Interviewer: The target is a methylated-DNA--[protein]-cysteine S-methyltransferase from Candidatus Woesearchaeota: MRLDERVWAFVSKVPEGKVTTYGEIAKALGTKAFRAIGGALSRNPTPIVVPCHRVVKSNGGIGGFFGKKRLISKKRELLEKEGIRFKERSDGLYVDDFKRMLFRF

The starting binder is a nanobody: QVQLQESGGGLVQAGGSLRLSCAASGSSVSKNIMTWYRQAPGKQREWVATMTPEGVVLYASSVEGRFTLSRDNAKNTVYLQMNSLKPEDTAVYYCNLYKGGRHYWGQGTQVTVSS

Predicted starting complex, target first:
């Protein structure tokens, strides 16, 4: 199975109301290819159904969404409607209560 | 039981507009993820736009600013308003409803954009 499909399969396991990280996906795949994981998420052929919006940075930072700044607000809106809260810091938005909200595979 | 019927396709000159409709029966458009895909001959199916039950809409970068996805819950129908059409938009357009881990598809409607 191709890397992209493996990434999408793991991401599909993340339930509503939880987030995961690029690092957790990498660990589940047994790889250190973080850029390849980011690429796979950007190539998601079925957004929302494969919930790439639930993937955040390892430090809890919201991260990118298809590489577009205006889409970060869409990512925030999607996650907030799923029950994720954010706190604002000087360098961006961070998942509130991140340890509790983190889904590990 | 879930059935989707697309309509509104046709031949249009570049720069023109079309509105596609997808009427659903057997399930509600307001309670399910609704997606338009398209497929040109010899190419893989391409995601176009998705609306969540909460009304959040996402667009593929190739259509953003030109296409608008909307719904009419009373008619159980979603619409894809396609403006500023380009020859590259030529494809069969498919409506999709995602429910209970399953994808339900319409039969598609042809959109042809001539120069």
């Amino acid at each position: 199975m191709r890397l992209d499909e493996r990434v999408w399969a793991f991401v599909s396991k993340v339930p509503e109301g939880k987030v995961t990280t690029y690092g957790e996906i990498a660990k589940a795949l047994g790889t250190k290819a973080f850029r390849a994981i980011g690429g796979a998420l950007s190539r998601n052929p079925t957004p929302i159904v494969v919930p790439c919006h639930r993937v955040v940075k390892s430090n809890g930072g919201i991260g990118g969404f298809f590489g577009k700044k205006r889409l970060i607000s869409k990512k925030r809106e999607l996650l907030e409607k799923e029950g994720i809260r954010f706190k604002e810091r000087s360098d961006g938005l961070y998942v509130d209560d991140f340890k509790r909200m983190l889904f590990r595979f | 039981q879930v059935q989707l019927q697309e309509s509104g396709g046709g031949l249009v000159q570049a720069g023109g507009s079309l509105r596609l409709s997808c009427a659903a029966s057997g399930s509600s458009v307001s309670k399910n993820i609704m997606t338009w895909y398209r497929q040109a001959p010899g190419k893989q199916r391409e995601w176009v736009a998705t609306m969540t039950p909460e009304g959040v809409v996402l667009y593929a970068s190739s259509v953003e600013g030109r296409f608008t996805l909307s719904r009419d819950n009373a008619k159980n129908t979603v619409y894809l308003q396609m403006n500023s059409l380009k020859p590259e938009d030529t494809a069969v357009y498919y409506c999709n409803l995602y429910k209970g881990g399953r994808h339900y598809w319409g039969q598609g409607t042809q959109v042809t954009v001539s120069s």

With residues numbered sequentially along each chain, where do they meet?

Designer: Mainly at a target loop containing Pro47, Ile48 and Val49, at nearby Phe65, and along a helical stretch running from Arg70 to Glu82. The nanobody uses its CDR loops, especially CDR2, and some framework residues. All structures and binding outcomes here are computed predictions, not measurements.

Interviewer: What does P53T do? The binder's Pro53, in CDR2, has no lasting contact with the target.

Designer: It ranks worse, so the starting design stays. Threonine makes no steady contact either. Proline may help hold the loop's shape, but the contacts don't explain the result.

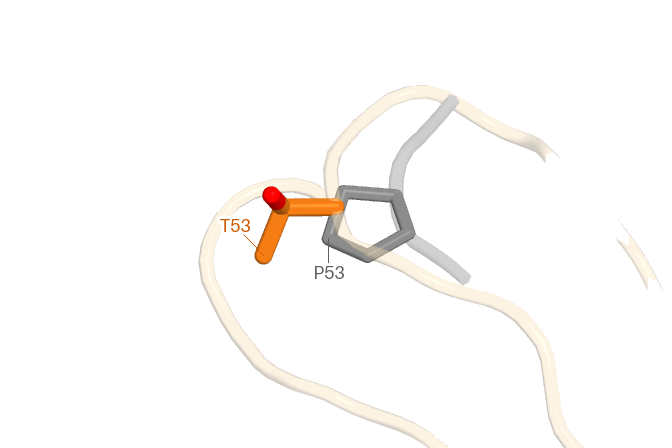
P53T, with no target residue near enough to draw; close-ups show old side chains in gray, new ones in orange and target residues in blue. Here and below, any dashes link polar atoms that lie close in one sampled model; the text goes by what most predictions agree on, which may be fewer bonds.

Interviewer: And V57A? Val57, also in CDR2, hydrogen-bonds through its backbone to the target's Lys74.

Designer: The modelled interaction gets weaker. Alanine keeps that bond, so any cost may lie within the binder, where branched valine better favors an extended backbone.

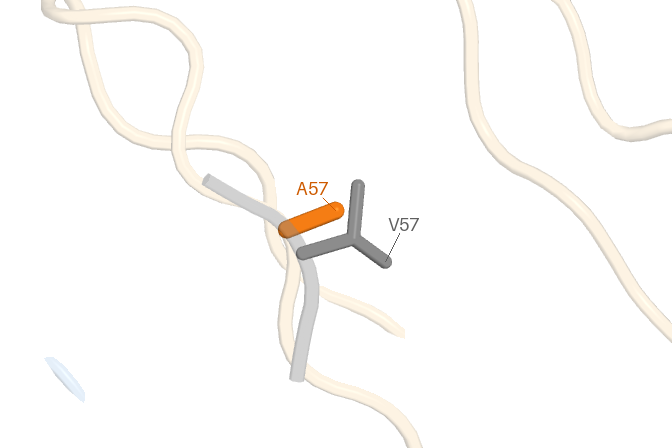
V57A, with no target residue close enough to show.

Interviewer: E54W replaces a CDR2 glutamate that rests against the target's Lys81.

Designer: It ranks about level and isn't kept. Tryptophan touches the target's Lys81 and Glu82, while the binder's Val56 loses Lys81, so gain and loss may cancel.

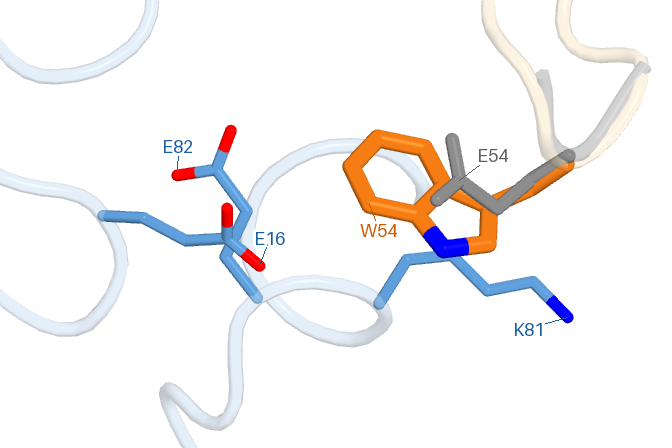
E54W beside target Glu16, Lys81 and Glu82.

Interviewer: What about T50V/Y98K? Thr50 in CDR2 lies against the target's Ile48, and Tyr98 in CDR3 against its Val49.

Designer: The pair is predicted to improve binding and becomes the best design so far. Both positions keep their partners, and the binder's framework Trp47 picks up the target's Pro45. Valine swaps threonine's hydroxyl for a methyl, which plausibly suits the oily Ile48, though neither mutation can be credited separately.

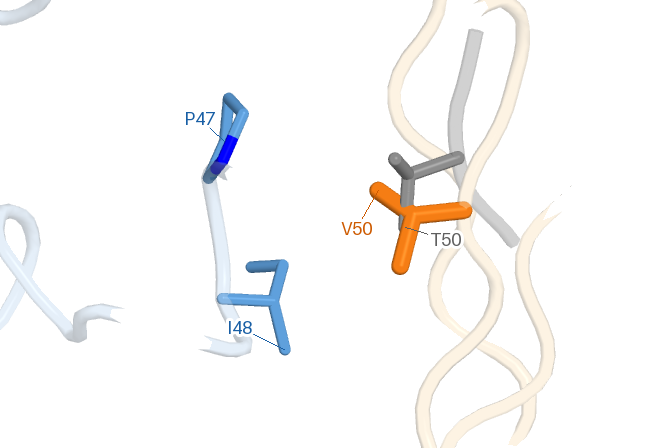
T50V with target Pro47 and Ile48.

Interviewer: On that background, V57W/L58I? Val57 has its backbone bond, and neighboring Leu58 contacts the target's Phe65 and Lys74.

Designer: This variant scores far below the best design so far, with no reliable binding pose. Tryptophan's bulk or isoleucine's branching near the backbone could disturb this stretch of CDR2.

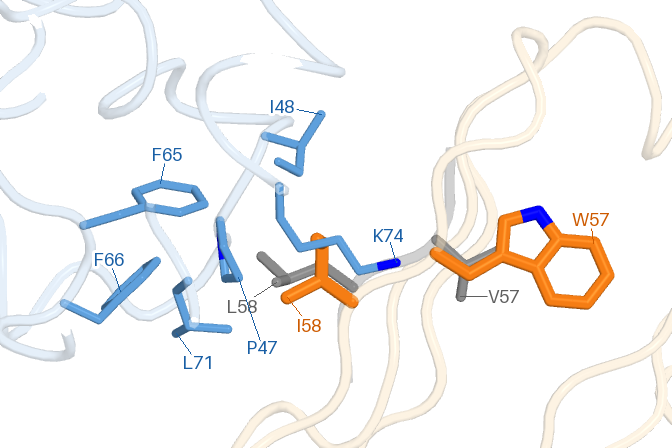
V57W/L58I near target Ile48, Phe65 and Lys74.

Interviewer: Take E54G/V56I/L58P/K98Y. On the target, Glu54 touches Lys81 and sits near the like-charged Glu16, CDR2's Val56 meets Lys74, Glu77 and Leu78, Leu58 meets Phe65 and Lys74, and Lys98 meets Val49.

Designer: It ranks far worse. Ile56 and Tyr98 keep those contacts, but Gly54 only grazes Lys81 and Pro58 loses Phe65. Despite some new packing elsewhere, the binder's Tyr37 leaves the target's Thr46, and Val57's backbone bond disappears. Proline may distort the strand, though it is only one suspect.

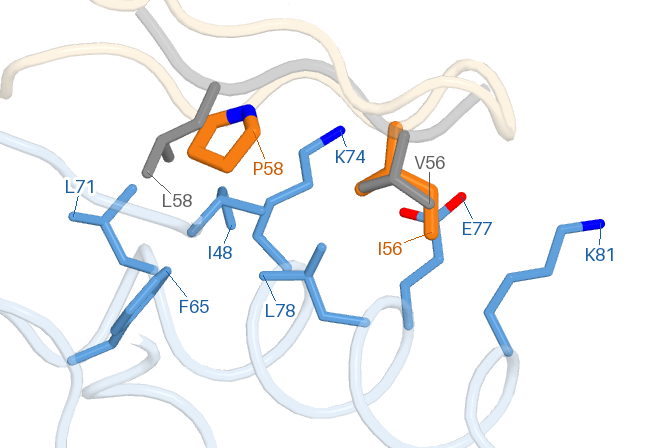
V56I and L58P near target Phe65, Lys74, Glu77, Leu78 and Lys81.

Interviewer: How does H103K fare? His103 in CDR3 just brushes the target's Val49.

Designer: The ranking is essentially unchanged, so histidine stays. Lysine's contact is equally faint, which suggests little depends on it.

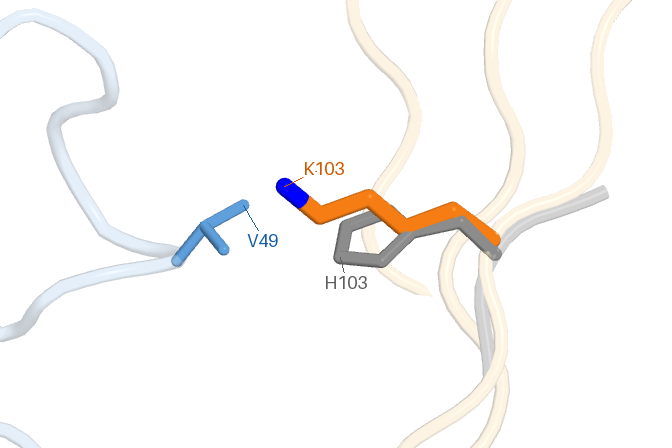
H103K beside target Val49.

Interviewer: V56H/H103V changes that same histidine, along with the valine set against the target's Lys74, Glu77 and Leu78.

Designer: The modelled interaction gets much weaker, and no convincing pose emerges. Since position 103 tolerates lysine, I suspect His56, whose polar ring may fit poorly against the helix.

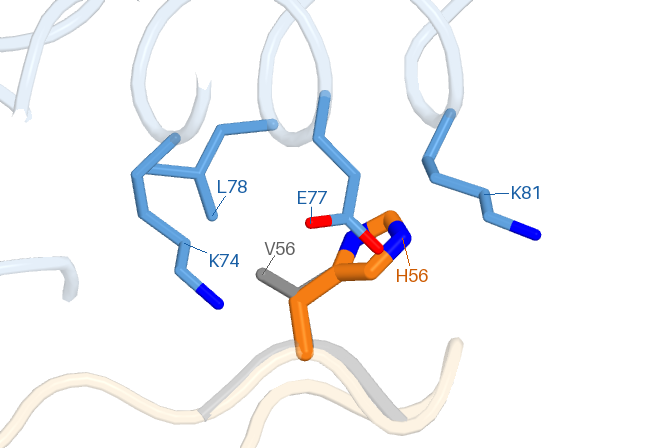
V56H overlaid on the earlier design's pose, with target Lys74, Glu77, Leu78 and Lys81.

Interviewer: And V56K alone, replacing the valine at that same helical patch?

Designer: It is predicted to impair binding severely, leaving the pose uncertain. Although the target's Glu77 offers an opposite charge, Lys74 and Lys81 flank the spot, and Leu78 is hydrophobic. A compact, nonpolar side chain probably fits that setting better.

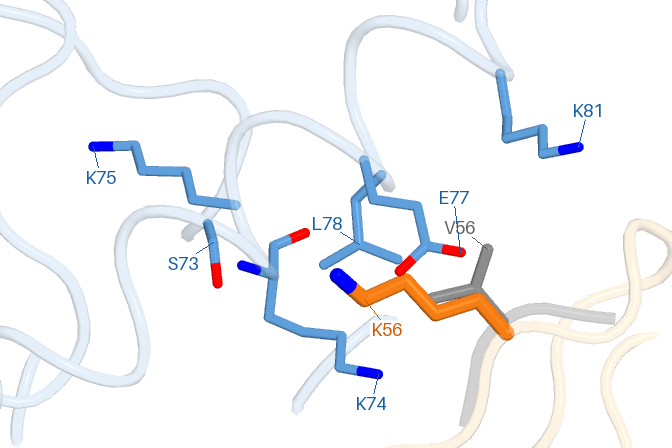
V56K overlaid on the earlier design's pose, with target Lys74, Glu77, Leu78 and Lys81.

Interviewer: What happens with T52K/L58I? CDR2's Thr52 touches the target's Ile48, and Leu58 its Phe65 and Lys74.

Designer: That ranks far worse, without a dependable pose. A long, charged lysine may not fit beside Ile48, but L58I also appears in an earlier variant that loses its pose, so either could be responsible.

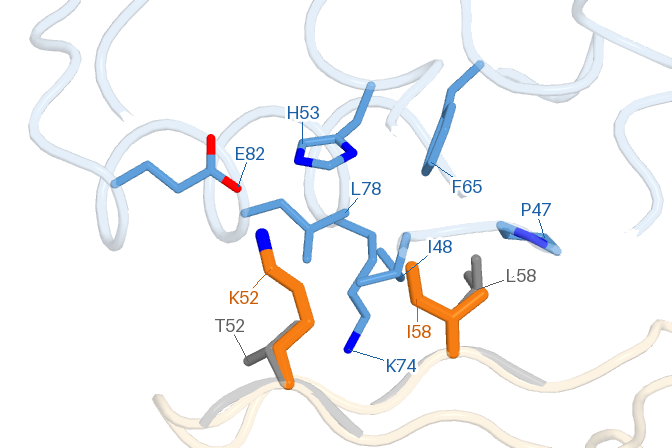
T52K/L58I overlaid on the earlier design's pose, with target Ile48, Phe65 and Lys74.

Interviewer: Consider E54H. The glutamate still lies against the target's Lys81 and near its Glu16.

Designer: This scores far above the best design so far and takes its place. Histidine stays against Lys81 and hydrogen-bonds to both Glu16 and the Lys81 backbone. The likely gain is that charge repulsion gives way to well-placed hydrogen bonds. Tryptophan also removes the charge but makes neither bond.

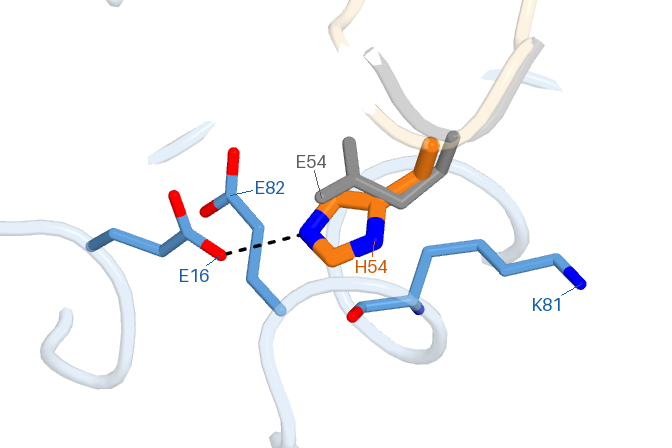
E54H among target Glu16, Lys81 and Glu82.

Interviewer: Then H54K, replacing the histidine that bonds to those two target residues?

Designer: The modelled interaction weakens, so His54 stays. Lysine forms a salt bridge with Glu16 and keeps both Lys81 contacts, which looks good on paper. Its flexibility, or its charge beside Lys81, may cost more than the bridge returns.

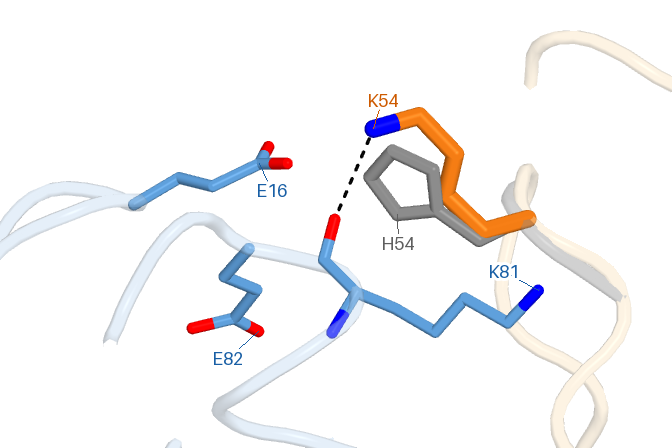
H54K with target Glu16, Lys81 and Glu82.

Interviewer: What of K31T? Lys31 in CDR1 has no stable target contact.

Designer: It scores about the same and isn't carried forward. Threonine makes no stable contact either, consistent with a position outside the interface.

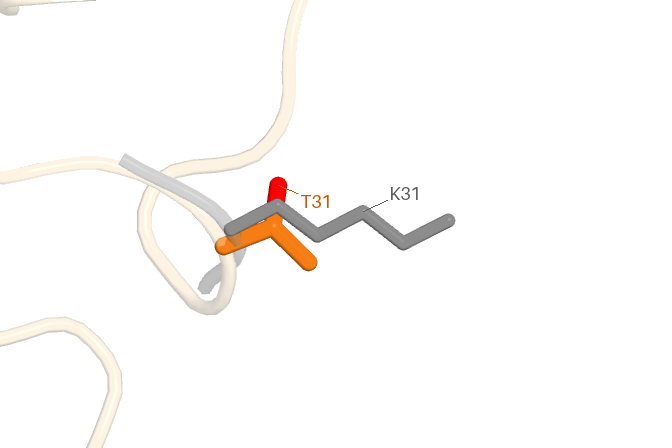
K31T, with no target residue within drawing range.

Interviewer: H54Y/V57Y replaces the histidine bonded to the target's Glu16 and Lys81, and the valine whose backbone binds its Lys74.

Designer: Binding is predicted to suffer greatly. Tyr54 bonds to Glu16 and touches Lys81 but loses the bond to its backbone, while Tyr57 retains the Lys74 bond. That small change hardly explains the drop, and either larger ring might strain CDR2.

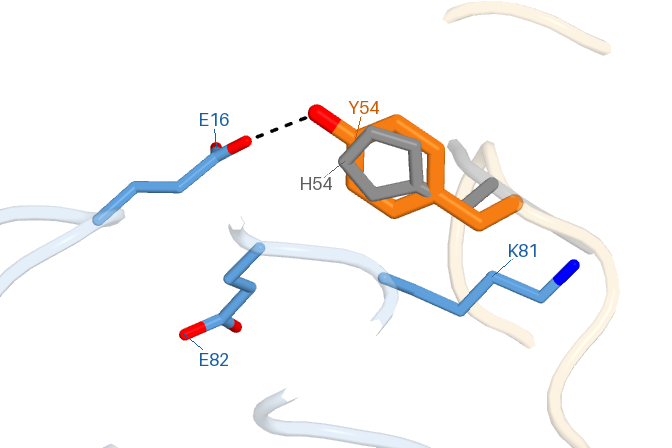
H54Y near target Glu16, Lys81 and Glu82.

Interviewer: How about L58S/K98R? Leu58 now rests on the target's Pro47 and Phe65, and Lys98 on its Val49.

Designer: It ranks far worse, and no trustworthy pose is found. Arginine is a conservative replacement, so the likelier cause is small, polar serine leaving a hydrophobic patch uncovered.

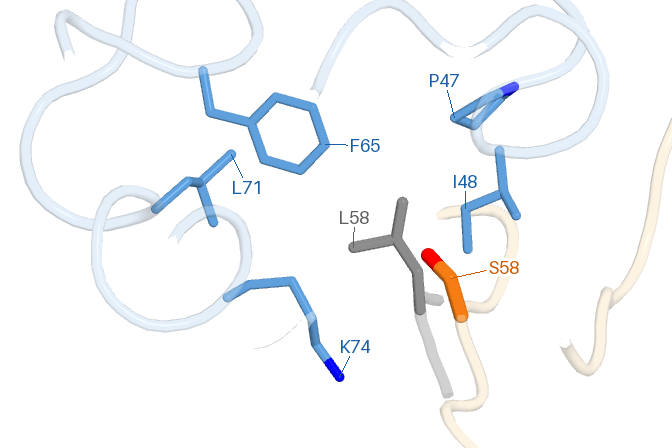
L58S near target Pro47, Ile48 and Phe65.

Interviewer: And H54R/V56R? His54 engages the target's Glu16 and Lys81, while Val56 contacts its Glu77, Leu78 and Lys81.

Designer: The variant scores far below the best design so far, with its pose unresolved. Arg56 plausibly repeats lysine's problem there, and both arginines bring positive charge toward Lys81.

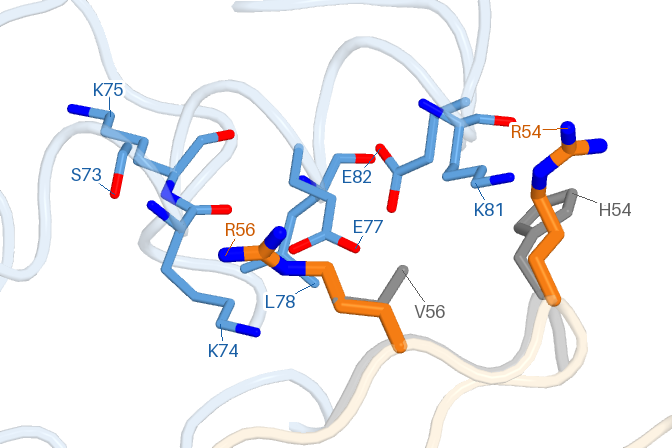
H54R/V56R overlaid on the earlier design's pose, with target Glu77, Leu78, Lys81 and Glu82.

Interviewer: Take P53T/V57I/K98Y/G100Q. Pro53 and CDR3's Gly100 have no steady contacts, Val57's backbone binds the target's Lys74, and Lys98 touches its Val49.

Designer: The modelled interaction gets stronger, making this the best design so far. Ile57 and Tyr98 keep the same contacts, while Thr53 and Gln100 make no lasting ones. The binder's Trp47 gains the target's Phe66, and His54 trades its Lys81 backbone bond for packing against Glu16. The interface may settle differently, but no single mutation earns the credit, and P53T alone ranks worse on the starting design.

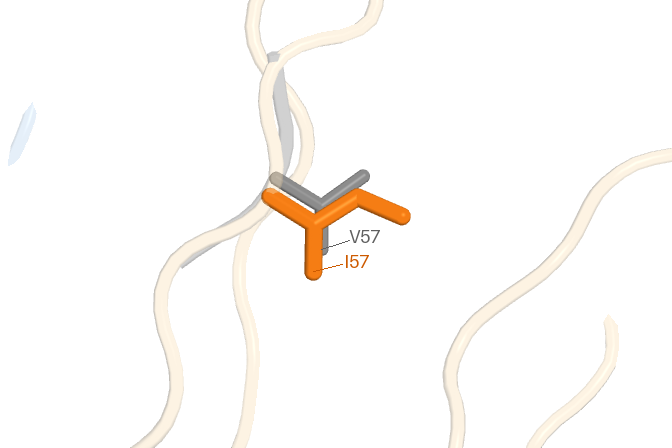
V57I, with no target residue near enough to appear.

Interviewer: From there, V50I/I57P/L58V/H103L? On the target, Val50 touches Ile48, Ile57's backbone binds Lys74, Leu58 covers Pro47 and Phe65, and His103 meets Val49.

Designer: It ranks far worse and yields no credible pose. Proline lacks a backbone NH and may bend the strand, while the shorter Val58 may fall short of Phe65. Their effects can't be separated from the other mutations.

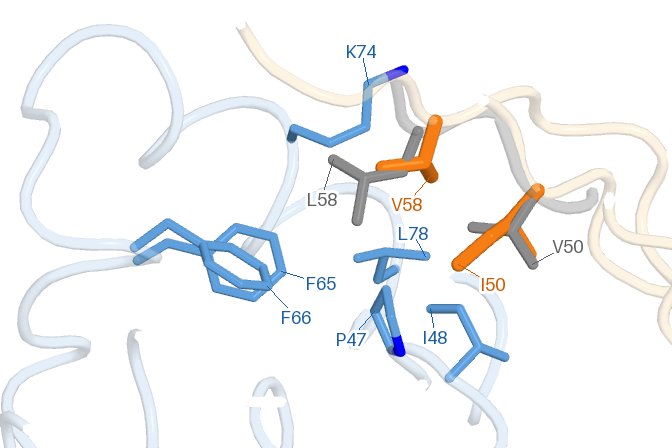
V50I and L58V overlaid on the earlier design's pose, with target Pro47, Ile48 and Phe65.

Interviewer: And V50T/T53K/H54R/Y98F? Val50 meets the target's Ile48, Thr53 has no steady partner, His54 engages Glu16 and Lys81, and Tyr98 meets Val49.

Designer: These are predicted to impair binding sharply. Arg54 forms a salt bridge with Glu16 and bonds to the Lys81 backbone, Thr50 and Phe98 keep their partners, and Lys53 finds none. However, the binder's Trp47 loses the target's Pro45 and Phe66, and Leu58 shifts from Pro47 to Lys74. Looser hydrophobic packing may outweigh the new bonds.

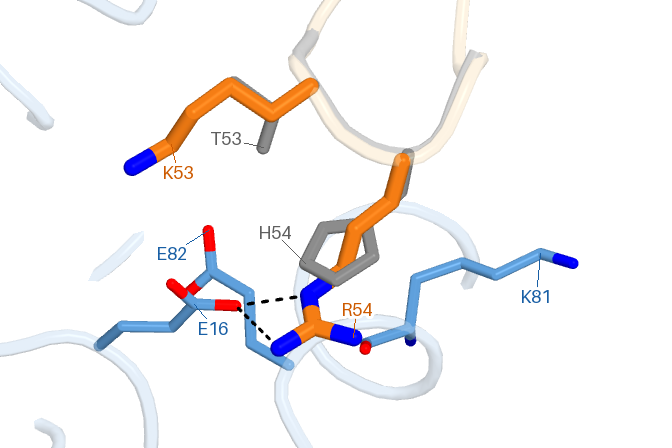
T53K and H54R near target Glu16, Lys81 and Glu82.

Interviewer: Which design is best overall?

Designer: The one carrying T50V/P53T/E54H/V57I/G100Q, with position 98 back at tyrosine. It ranks far better than the start and has a confidently predicted interface: QVQLQESGGGLVQAGGSLRLSCAASGSSVSKNIMTWYRQAPGKQREWVAVMTTHGVILYASSVEGRFTLSRDNAKNTVYLQMNSLKPEDTAVYYCNLYKQGRHYWGQGTQVTVSS

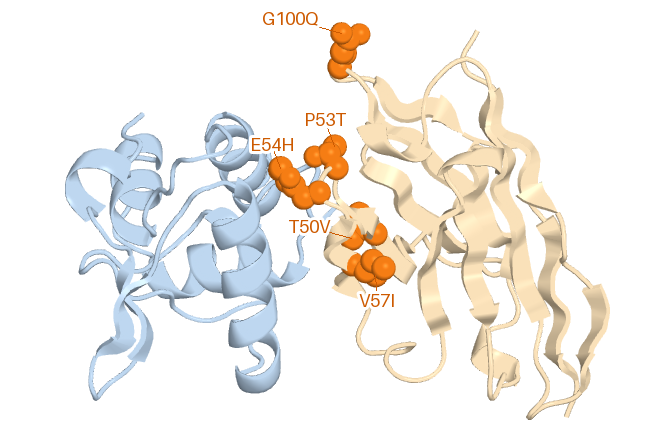
The final complex, with the target pale blue, the binder pale orange and side chains that differ from the start as orange spheres.

Interviewer: So what does this target want from a binder?

Designer: The predictions favor largely hydrophobic cover for the target loop from Pro45 to Val49, supplied by the binder's Ile33, Tyr37, Trp47, Val50, Thr52 and Tyr98. The binder's Leu58 spans the target's Pro47 and Phe65, and every variant replacing it ranks far worse, though always with other mutations present.

Along the target's helix, they favor a small nonpolar residue at binder position 56 and a branched valine or isoleucine at 57, whose backbone binds Lys74. The binder's Glu64 keeps a salt bridge with the target's Arg70, but its value is untested. The clearest single gain is histidine at binder position 54, hydrogen-bonding to the target's Glu16.

They argue against glutamate at 54 and lysine at 56 and, less directly, against large aromatics at 57 and proline at 57 or 58. Nor do they favor chasing a salt bridge at 54, where lysine makes one and still scores below histidine.